# Designing a minibinder against a mycobacterial MarR regulator

The surface this binder covers is mostly helical, with hydrophobic side chains lying among charged and polar ones. It belongs to a MarR family winged helix-turn-helix transcriptional regulator from Mycobacteroides abscessus. Every structure and binding outcome described here is computed rather than measured.

Target sequence: MNDVRQTERADLPVAWLLELLGNNLRGLMDEALRELGLSPTEFVCLMLLDAQPGLSSSALAREAAVSCQTIDQTVQGLEDSGMVNGRTSKLVRPTALSLKGRRYLRQAQRKIVAAERAATVNLTARERKKLKHMLAQSISADVAGNSIGKLDDG

Starting binder, 65 residues in three helices: SLMMFLLYLYIRITQIKDPKKKLRSAQDLLAYAQFIAKNTKDKQVKKSAKAHTRFIKRYIKKLQQ

Backbone model:
Amino acid sequence: MNDVRQTERADLPVAWLLELLGNNLRGLMDEALRELGLSPTEFVCLMLLDAQPGLSSSALAREAAVSCQTIDQTVQGLEDSGMVNGRTSKLVRPTALSLKGRRYLRQAQRKIVAAERAATVNLTARERKKLKHMLAQSISADVAGNSIGKLDDG
Amino acid sequence: SLMMFLLYLYIRITQIKDPKKKLRSAQDLLAYAQFIAKNTKDKQVKKSAKAHTRFIKRYIKKLQQ
């Protein structure tokens, strides 16, 4: 009864297939973080601190686009797990990645990148390259006026 | 979340070995974040896209040094 779902998916419009693949990819990325015990917000904070060491809590909240309360809770959790260096000064909290935090971030980055490959695990490397090329060719100048969709045929 | 996805795209750009292609791709990501910020009706999505615009601009500055 439901054994033909793979064939029926191939009949779906391209836009729907892209949405389904995108949802699957996001789920795999979330799972990759969960395996490391990192929430998405924790990952964002580690990325921001790696790029700009010493960001204040208010700057982190702005750059992560979340509330200050969320950042305070997130940074506290990262400090408790040893991923960011703690300070004794209560008035100033320049947050920086510890060595453990940097190693964990690199591990998380590797897992998230691997999640993209996992989302297309049923494709060969050649098929994945072809898919990527066809998607790139289908992208034209967007409504923002950029010519990012123009490709060389080489 | 949008922020996590935009940061994923950034990670992939940092892995590009050709410096000219890396810079071009970073500029494309900037344009993408700016497009989202301009066209979205969702306030949270807009905040995330604007934040990433600032993040990517800083990265592009580093690549050009």

Swaps are always in the binder. Each mutant is built on the current lead, the best design so far, and compared with it. The starting binder is the first lead.

## Contacts across the three helices

Does predicted binding rise after Y10H and R58L?

Result: No, it falls sharply. In the current lead, Y10 on helix 1 rests on target M47, while R58 on helix 3 hydrogen-bonds to target Q52 and forms a salt bridge with target E63. The mutant has no reliable modelled pose. Leucine cannot make those polar bonds and histidine offers less hydrophobic surface, so either swap could be responsible.

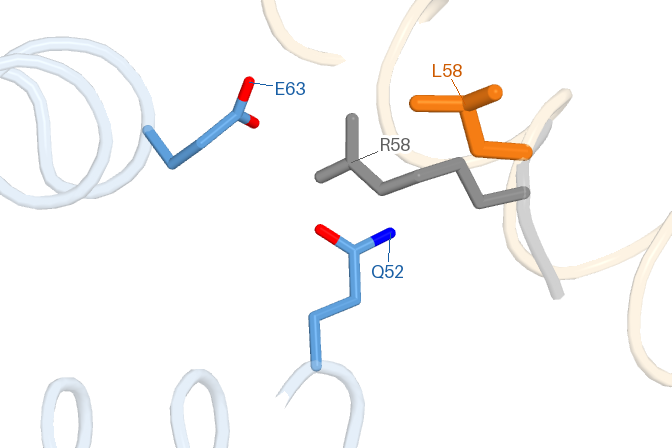
R58L beside target Q52 and E63, with the old side chain gray, the new one orange and target residues blue. Throughout, dashed lines are the polar contacts of just the one model drawn; the text counts only contacts that most of the models share.

How would R12Y change the binder's engagement with the target?

Result: It strengthens predicted engagement. R12, on helix 1, touches target V113 and forms a salt bridge with target E116. Tyrosine lies against target M29, I112, V113 and E116 and hydrogen-bonds to the backbone of I112 and E116. The binder also shifts, bringing its F5 onto target R26 and its Y8 onto target F43, with a hydrogen bond from Y8 to target D30. This largely hydrophobic site seems to favor a ring with a polar tip over a charge pair. The mutant becomes the current lead.

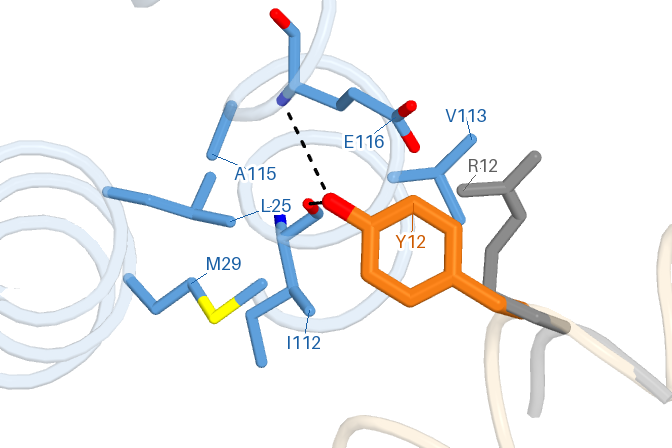
R12Y among target M29, I112, V113 and E116.

True or false: D28L, F35W and F55I together weaken predicted binding.

Result: True, and by a wide margin. On helix 2, D28 has no lasting target contact and F35 touches target G145. On helix 3, F55 covers target L48 and A51. The mutant cannot be placed with confidence. Isoleucine may cover less than the flat ring does, but no swap can be singled out.

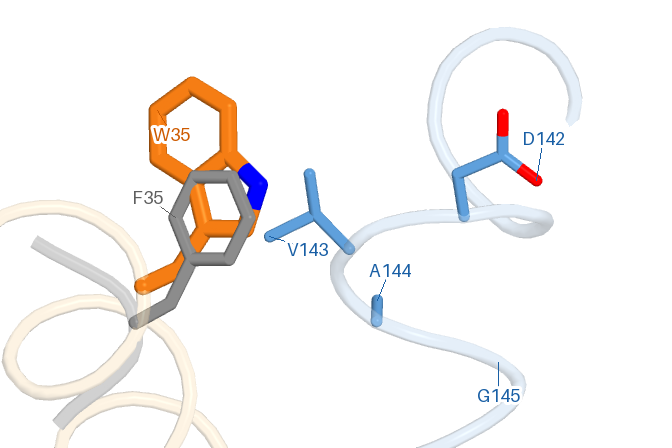
F35W near target V143, A144 and G145.

## Helix 1 and the neighboring helix 3

Is binding expected to rise after Y8V, A51G and R54K?

Result: No, it drops steeply. Valine keeps the contacts of binder Y8 with target M29 and I112, but loses target F43 and the hydrogen bond to D30. On helix 3, A51 touches target E63 and R54 forms a salt bridge with it, whereas glycine and lysine only graze it. The pose shifts and binder M3 leaves target A64. Losses on both helices probably contribute.

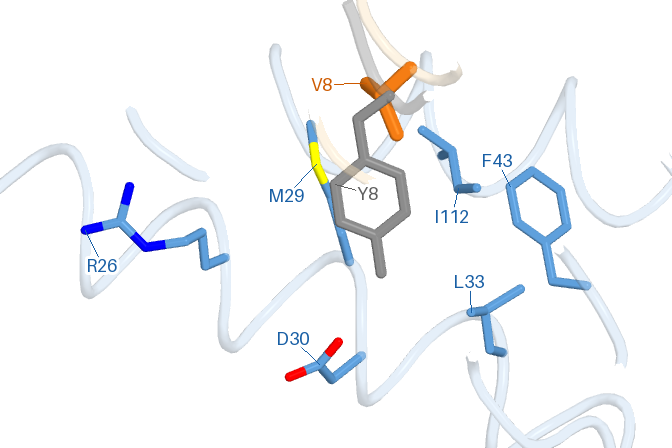
Y8V with target M29, D30, F43 and I112.

What would M3A do to engagement with the target?

Result: It weakens modelled engagement. M3, near the start of helix 1, reaches target V44 and A64, while alanine makes no lasting contact. Binder L7 picks up target F43, but binder R58 loses its hydrogen bond to target Q52. This site appears to need a longer hydrophobic side chain.

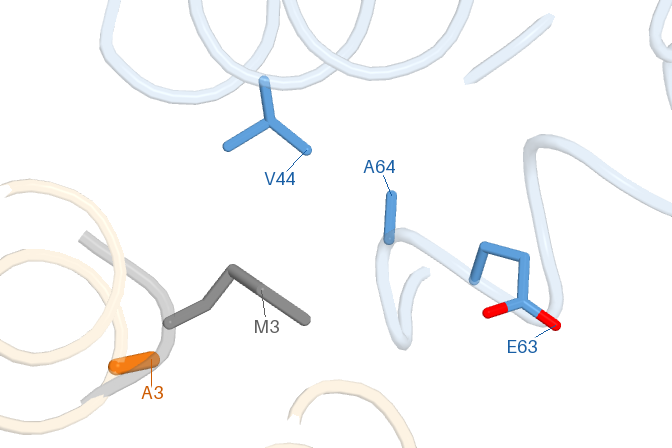
M3A beside target V44, E63 and A64.

True or false: L7I, Y12H and F55M make a weaker predicted binder.

Result: True, it becomes much weaker. In the current lead, L7 sits on target V44 and M47, Y12 lies between target M29 and V113, and F55 covers target L48 and A51. No dependable pose emerges for the mutant. All three swaps reshape hydrophobic contacts, and their effects cannot be separated.

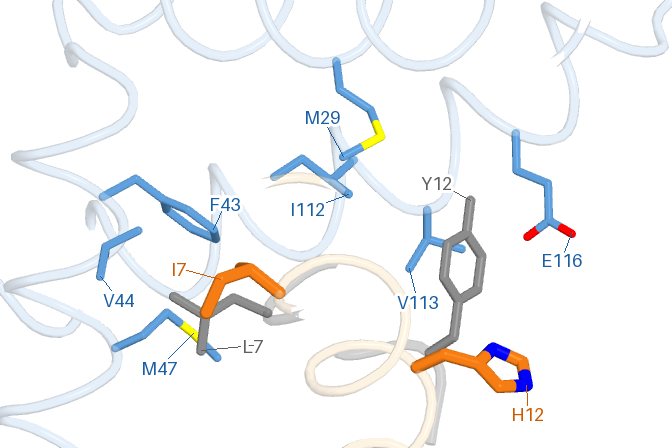
Y12H and L7I with target M29, V44, M47, I112, V113 and E116.

Does computed binding rise after Y8S alone?

Result: No, it falls a long way. The ring of binder Y8 contacts target M29, F43 and I112, and its hydroxyl can reach target D30. With serine, the binder has no trustworthy pose. Serine also carries a hydroxyl, which suggests that the ring's bulk and reach are what matter.

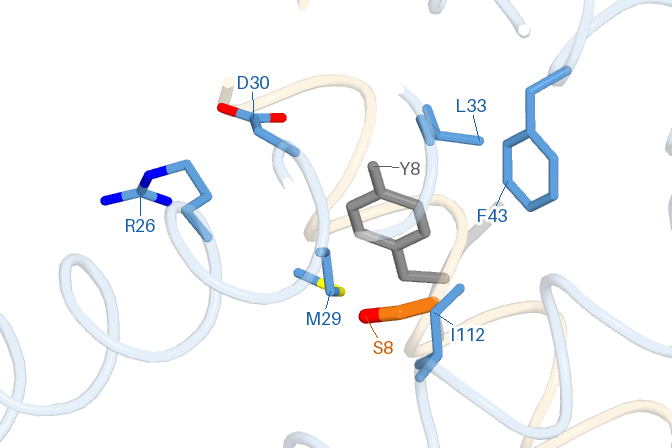
Y8S among target M29, D30, F43 and I112.

How would F5Y, L7I and Q44M change engagement?

Result: They weaken predicted engagement. Binder F5 leans on target R26, which tyrosine only brushes. Isoleucine keeps the contacts of L7 with target V44 and M47 and adds F43, though binder Y8 loses that residue. On helix 3, Q44 hydrogen-bonds to the backbone of target A65, which methionine hardly reaches. The lost bond is one plausible cost among several.

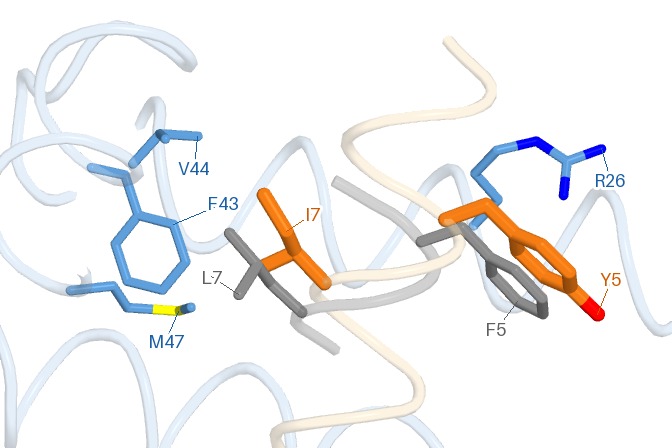
L7I and F5Y with target R26, F43, V44 and M47.

## The later turns of helix 1, with helix 2

True or false: Q15R, F35V and T40S weaken modelled binding.

Result: False, the binder becomes stronger. On helix 1, arginine touches target V113 just as Q15 does. Valine gives up the contact of F35 with target G145, and binder position 40, in a loop, has no lasting contact with either side chain. The contacts do not explain the gain. All three swaps carry forward into the current lead.

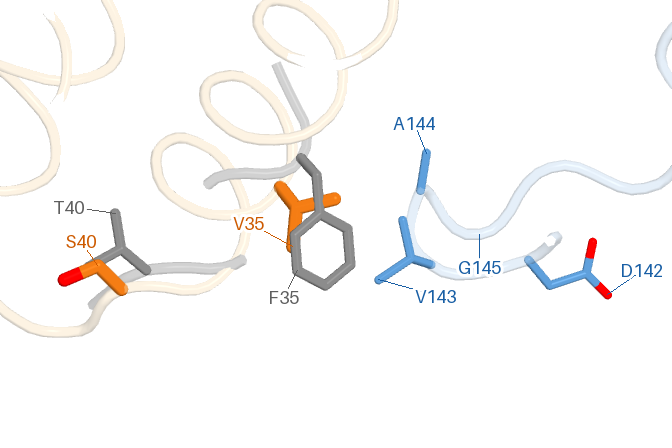
F35V and T40S, with target D142, V143, A144 and G145.

Does predicted binding rise after I11Y?

Result: No, it falls sharply. I11, midway along helix 1, nestles among target F43, M47, Q109 and I112. Tyrosine keeps only Q109 and reaches V113 instead. The binder shifts, and despite new contacts elsewhere, its Y8 loses target R26, F43 and the hydrogen bond to D30. The ring is probably too large for a space that suits isoleucine.

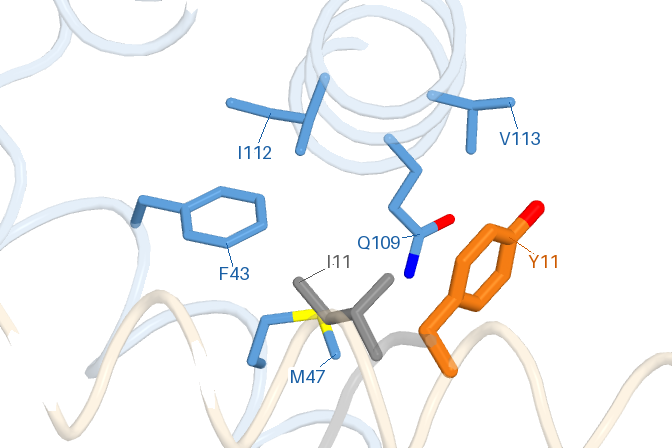
I11Y among target F43, M47, Q109, I112 and V113.

What would R15Q, V35F and Q44R do to engagement?

Result: They greatly weaken computed engagement. Binder position 15 still touches target V113, and the restored F35 meets target I148. Arginine loses the hydrogen bond from binder Q44 to the backbone of target A65, and binder Y8 leaves target R26. Because two swaps undo part of an earlier gain, Q44R cannot take the blame alone.

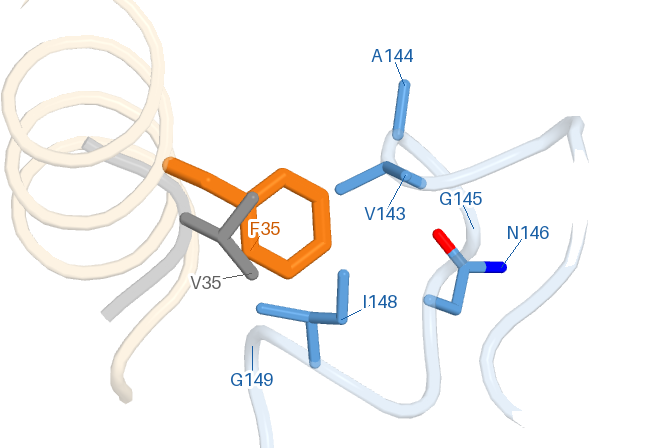
V35F near target G145, N146, I148 and G149.

True or false: Y12N makes the binder weaker in the predictions.

Result: True, it becomes far weaker. Binder Y12 spans target M29, I112, V113 and E116 and bonds to the target backbone. With asparagine, no convincing pose is found. A short amide can form hydrogen bonds, but it presumably lacks the length and hydrophobic surface to fill this site.

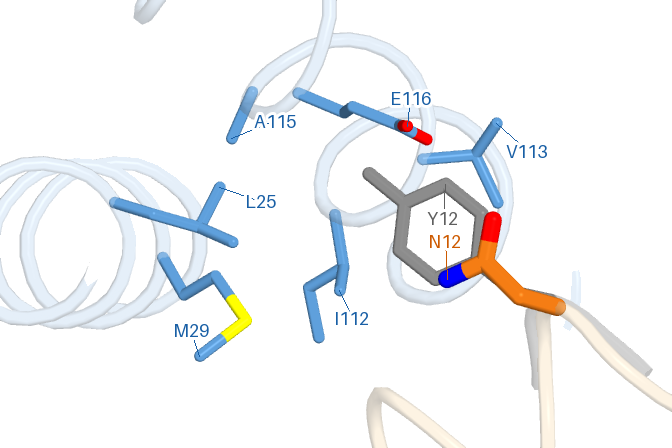
Y12N with target M29, I112, V113 and E116.

## The rim of the interface

Is binding expected to rise after T14S and V45K?

Result: Yes, it rises. Neither T14 on helix 1 nor V45 on helix 3 has a lasting target contact, before or after the swaps. Lysine might benefit from the acidic target D152 and D153 nearby, but the contacts offer no explanation and neither swap is tested alone. Both join the current lead.

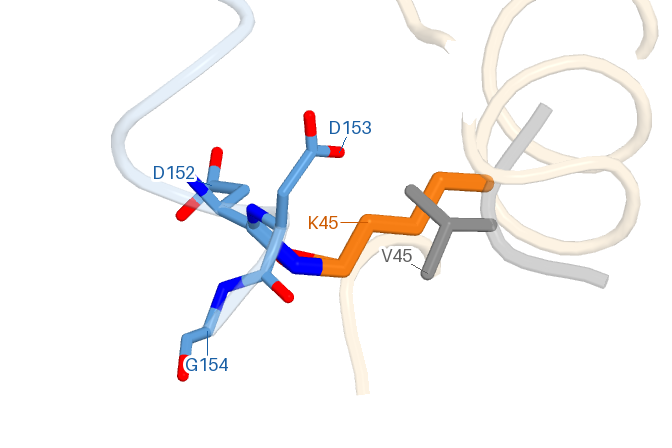
V45K near target D152, D153 and G154.

How would S40E change engagement?

Result: It weakens predicted engagement. Neither serine nor glutamate makes a lasting target contact from this binder loop. Repulsion from target D153 is a possible cause, though no contact confirms it.

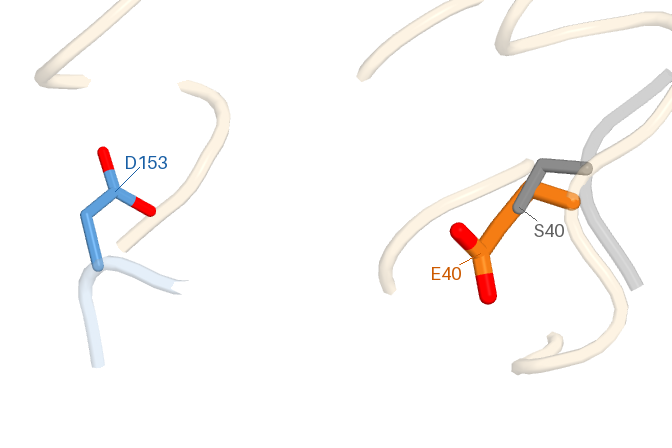
S40E near target D153.

True or false: S48E weakens computed binding.

Result: False, binding becomes stronger. S48, on helix 3, only skims target A65, while glutamate settles against it. Binder I36 also gains a contact with target D152. No salt bridge appears, so the benefit may come from the longer side chain more than from its charge. This mutant becomes the current lead.

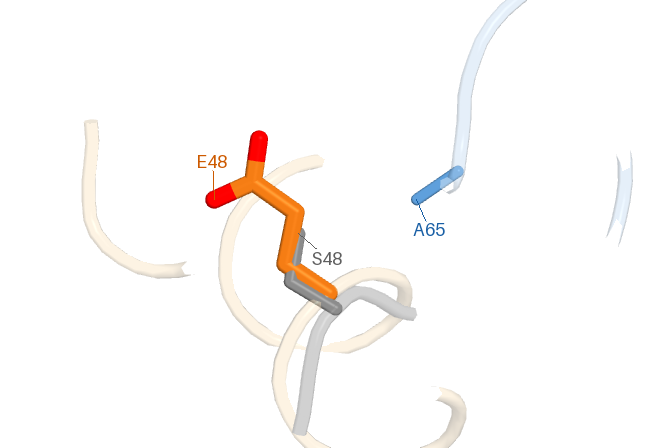
S48E beside target A65.

## The ends of helix 1 and their partners

Does modelled binding rise after M3R?

Result: No, it falls. Arginine trades the contacts of binder M3 with target V44 and A64 for a hydrogen bond to the backbone of target E63, and binder I36 loses target D152. Together with the alanine mutant, this suggests that position 3 needs hydrophobic character as well as length.

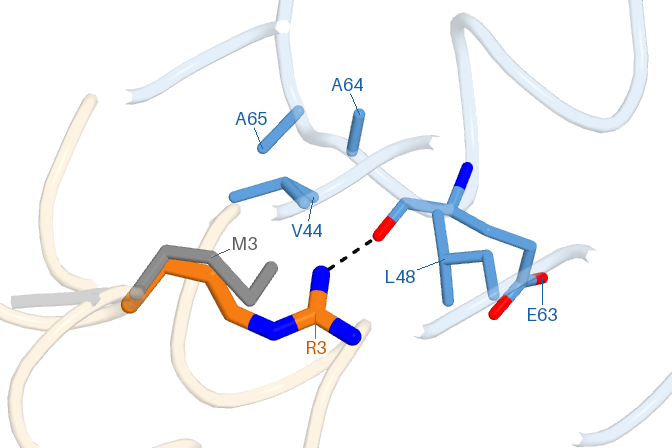
M3R with target V44, E63 and A64.

What would R15E, E48S and F55M do to engagement?

Result: They weaken predicted engagement severely. Binder position 15 keeps target V113 despite the reversed charge. Serine again only skims target A65, and methionine loses the hold of F55 on target L48 and A51. Binder L7 gains target F43, but binder M3 loses target V44 and binder M4 loses target L33 and F43. Undoing S48E probably accounts for part of the drop.

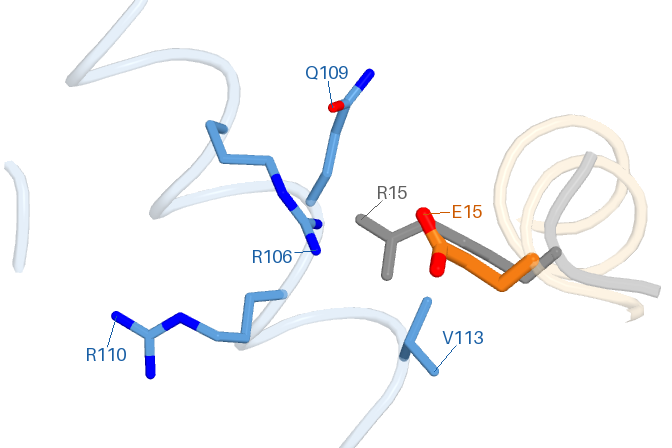
R15E near target R106, Q109, R110 and V113.

True or false: M4F, Y8N and I36H make a weaker predicted binder.

Result: True, it becomes weaker. Binder M4 touches target L33, P40 and F43, and phenylalanine trades P40 for M29 and I112. Asparagine keeps the contacts of Y8 with target M29 and I112 but loses F43 and D30. Histidine gives up the contact of I36 with target D152 and only brushes target I148 and G149. Binder F5 also leaves target R26. The new ring may partly cover for the missing tyrosine, but that is untested.

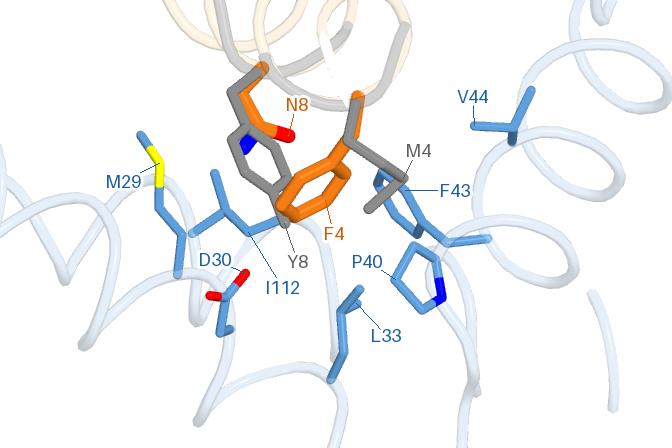
M4F and Y8N among target M29, D30, L33, P40, F43 and I112.

## The whole interface

The best design overall carries R12Y, T14S, Q15R, F35V, T40S, V45K and S48E. It is predicted to bind far better than the starting binder, with a confidently modelled interface.

Final sequence: SLMMFLLYLYIYISRIKDPKKKLRSAQDLLAYAQVIAKNSKDKQKKKEAKAHTRFIKRYIKKLQQ

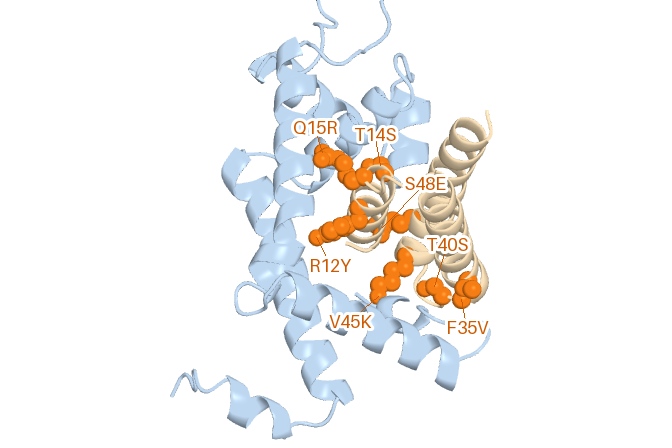
The final complex, with the target pale blue, the binder pale orange and side chains that differ from the start as orange spheres.

## What this target wants from a binder

The predictions favor a hydrophobic face on helix 1, with tyrosines at binder positions 8 and 12. Their rings cover target M29, F43 and V113, and they hydrogen-bond to target D30 and the backbone of target I112. Position 11 suits a compact branched side chain against target M47 and I112, and position 3 a long hydrophobic one against target V44 and A64. Binder M4, F5, L7 and Y10 complete this face, though each is changed only alongside other swaps.

On helix 3, the predictions favor glutamate over serine at position 48, against target A65. The best design also keeps Q44 bonded to the backbone of target A65, F55 on target L48 and A51, and R54 and R58 paired with target E63, although no mutant isolates these. Helix 2 adds binder Y32 and I36 against the target's C-terminal stretch.

The swaps to avoid, by these predictions, are small side chains at binder positions 8 and 12, tyrosine at 11, alanine or arginine at 3, and glutamate at 40.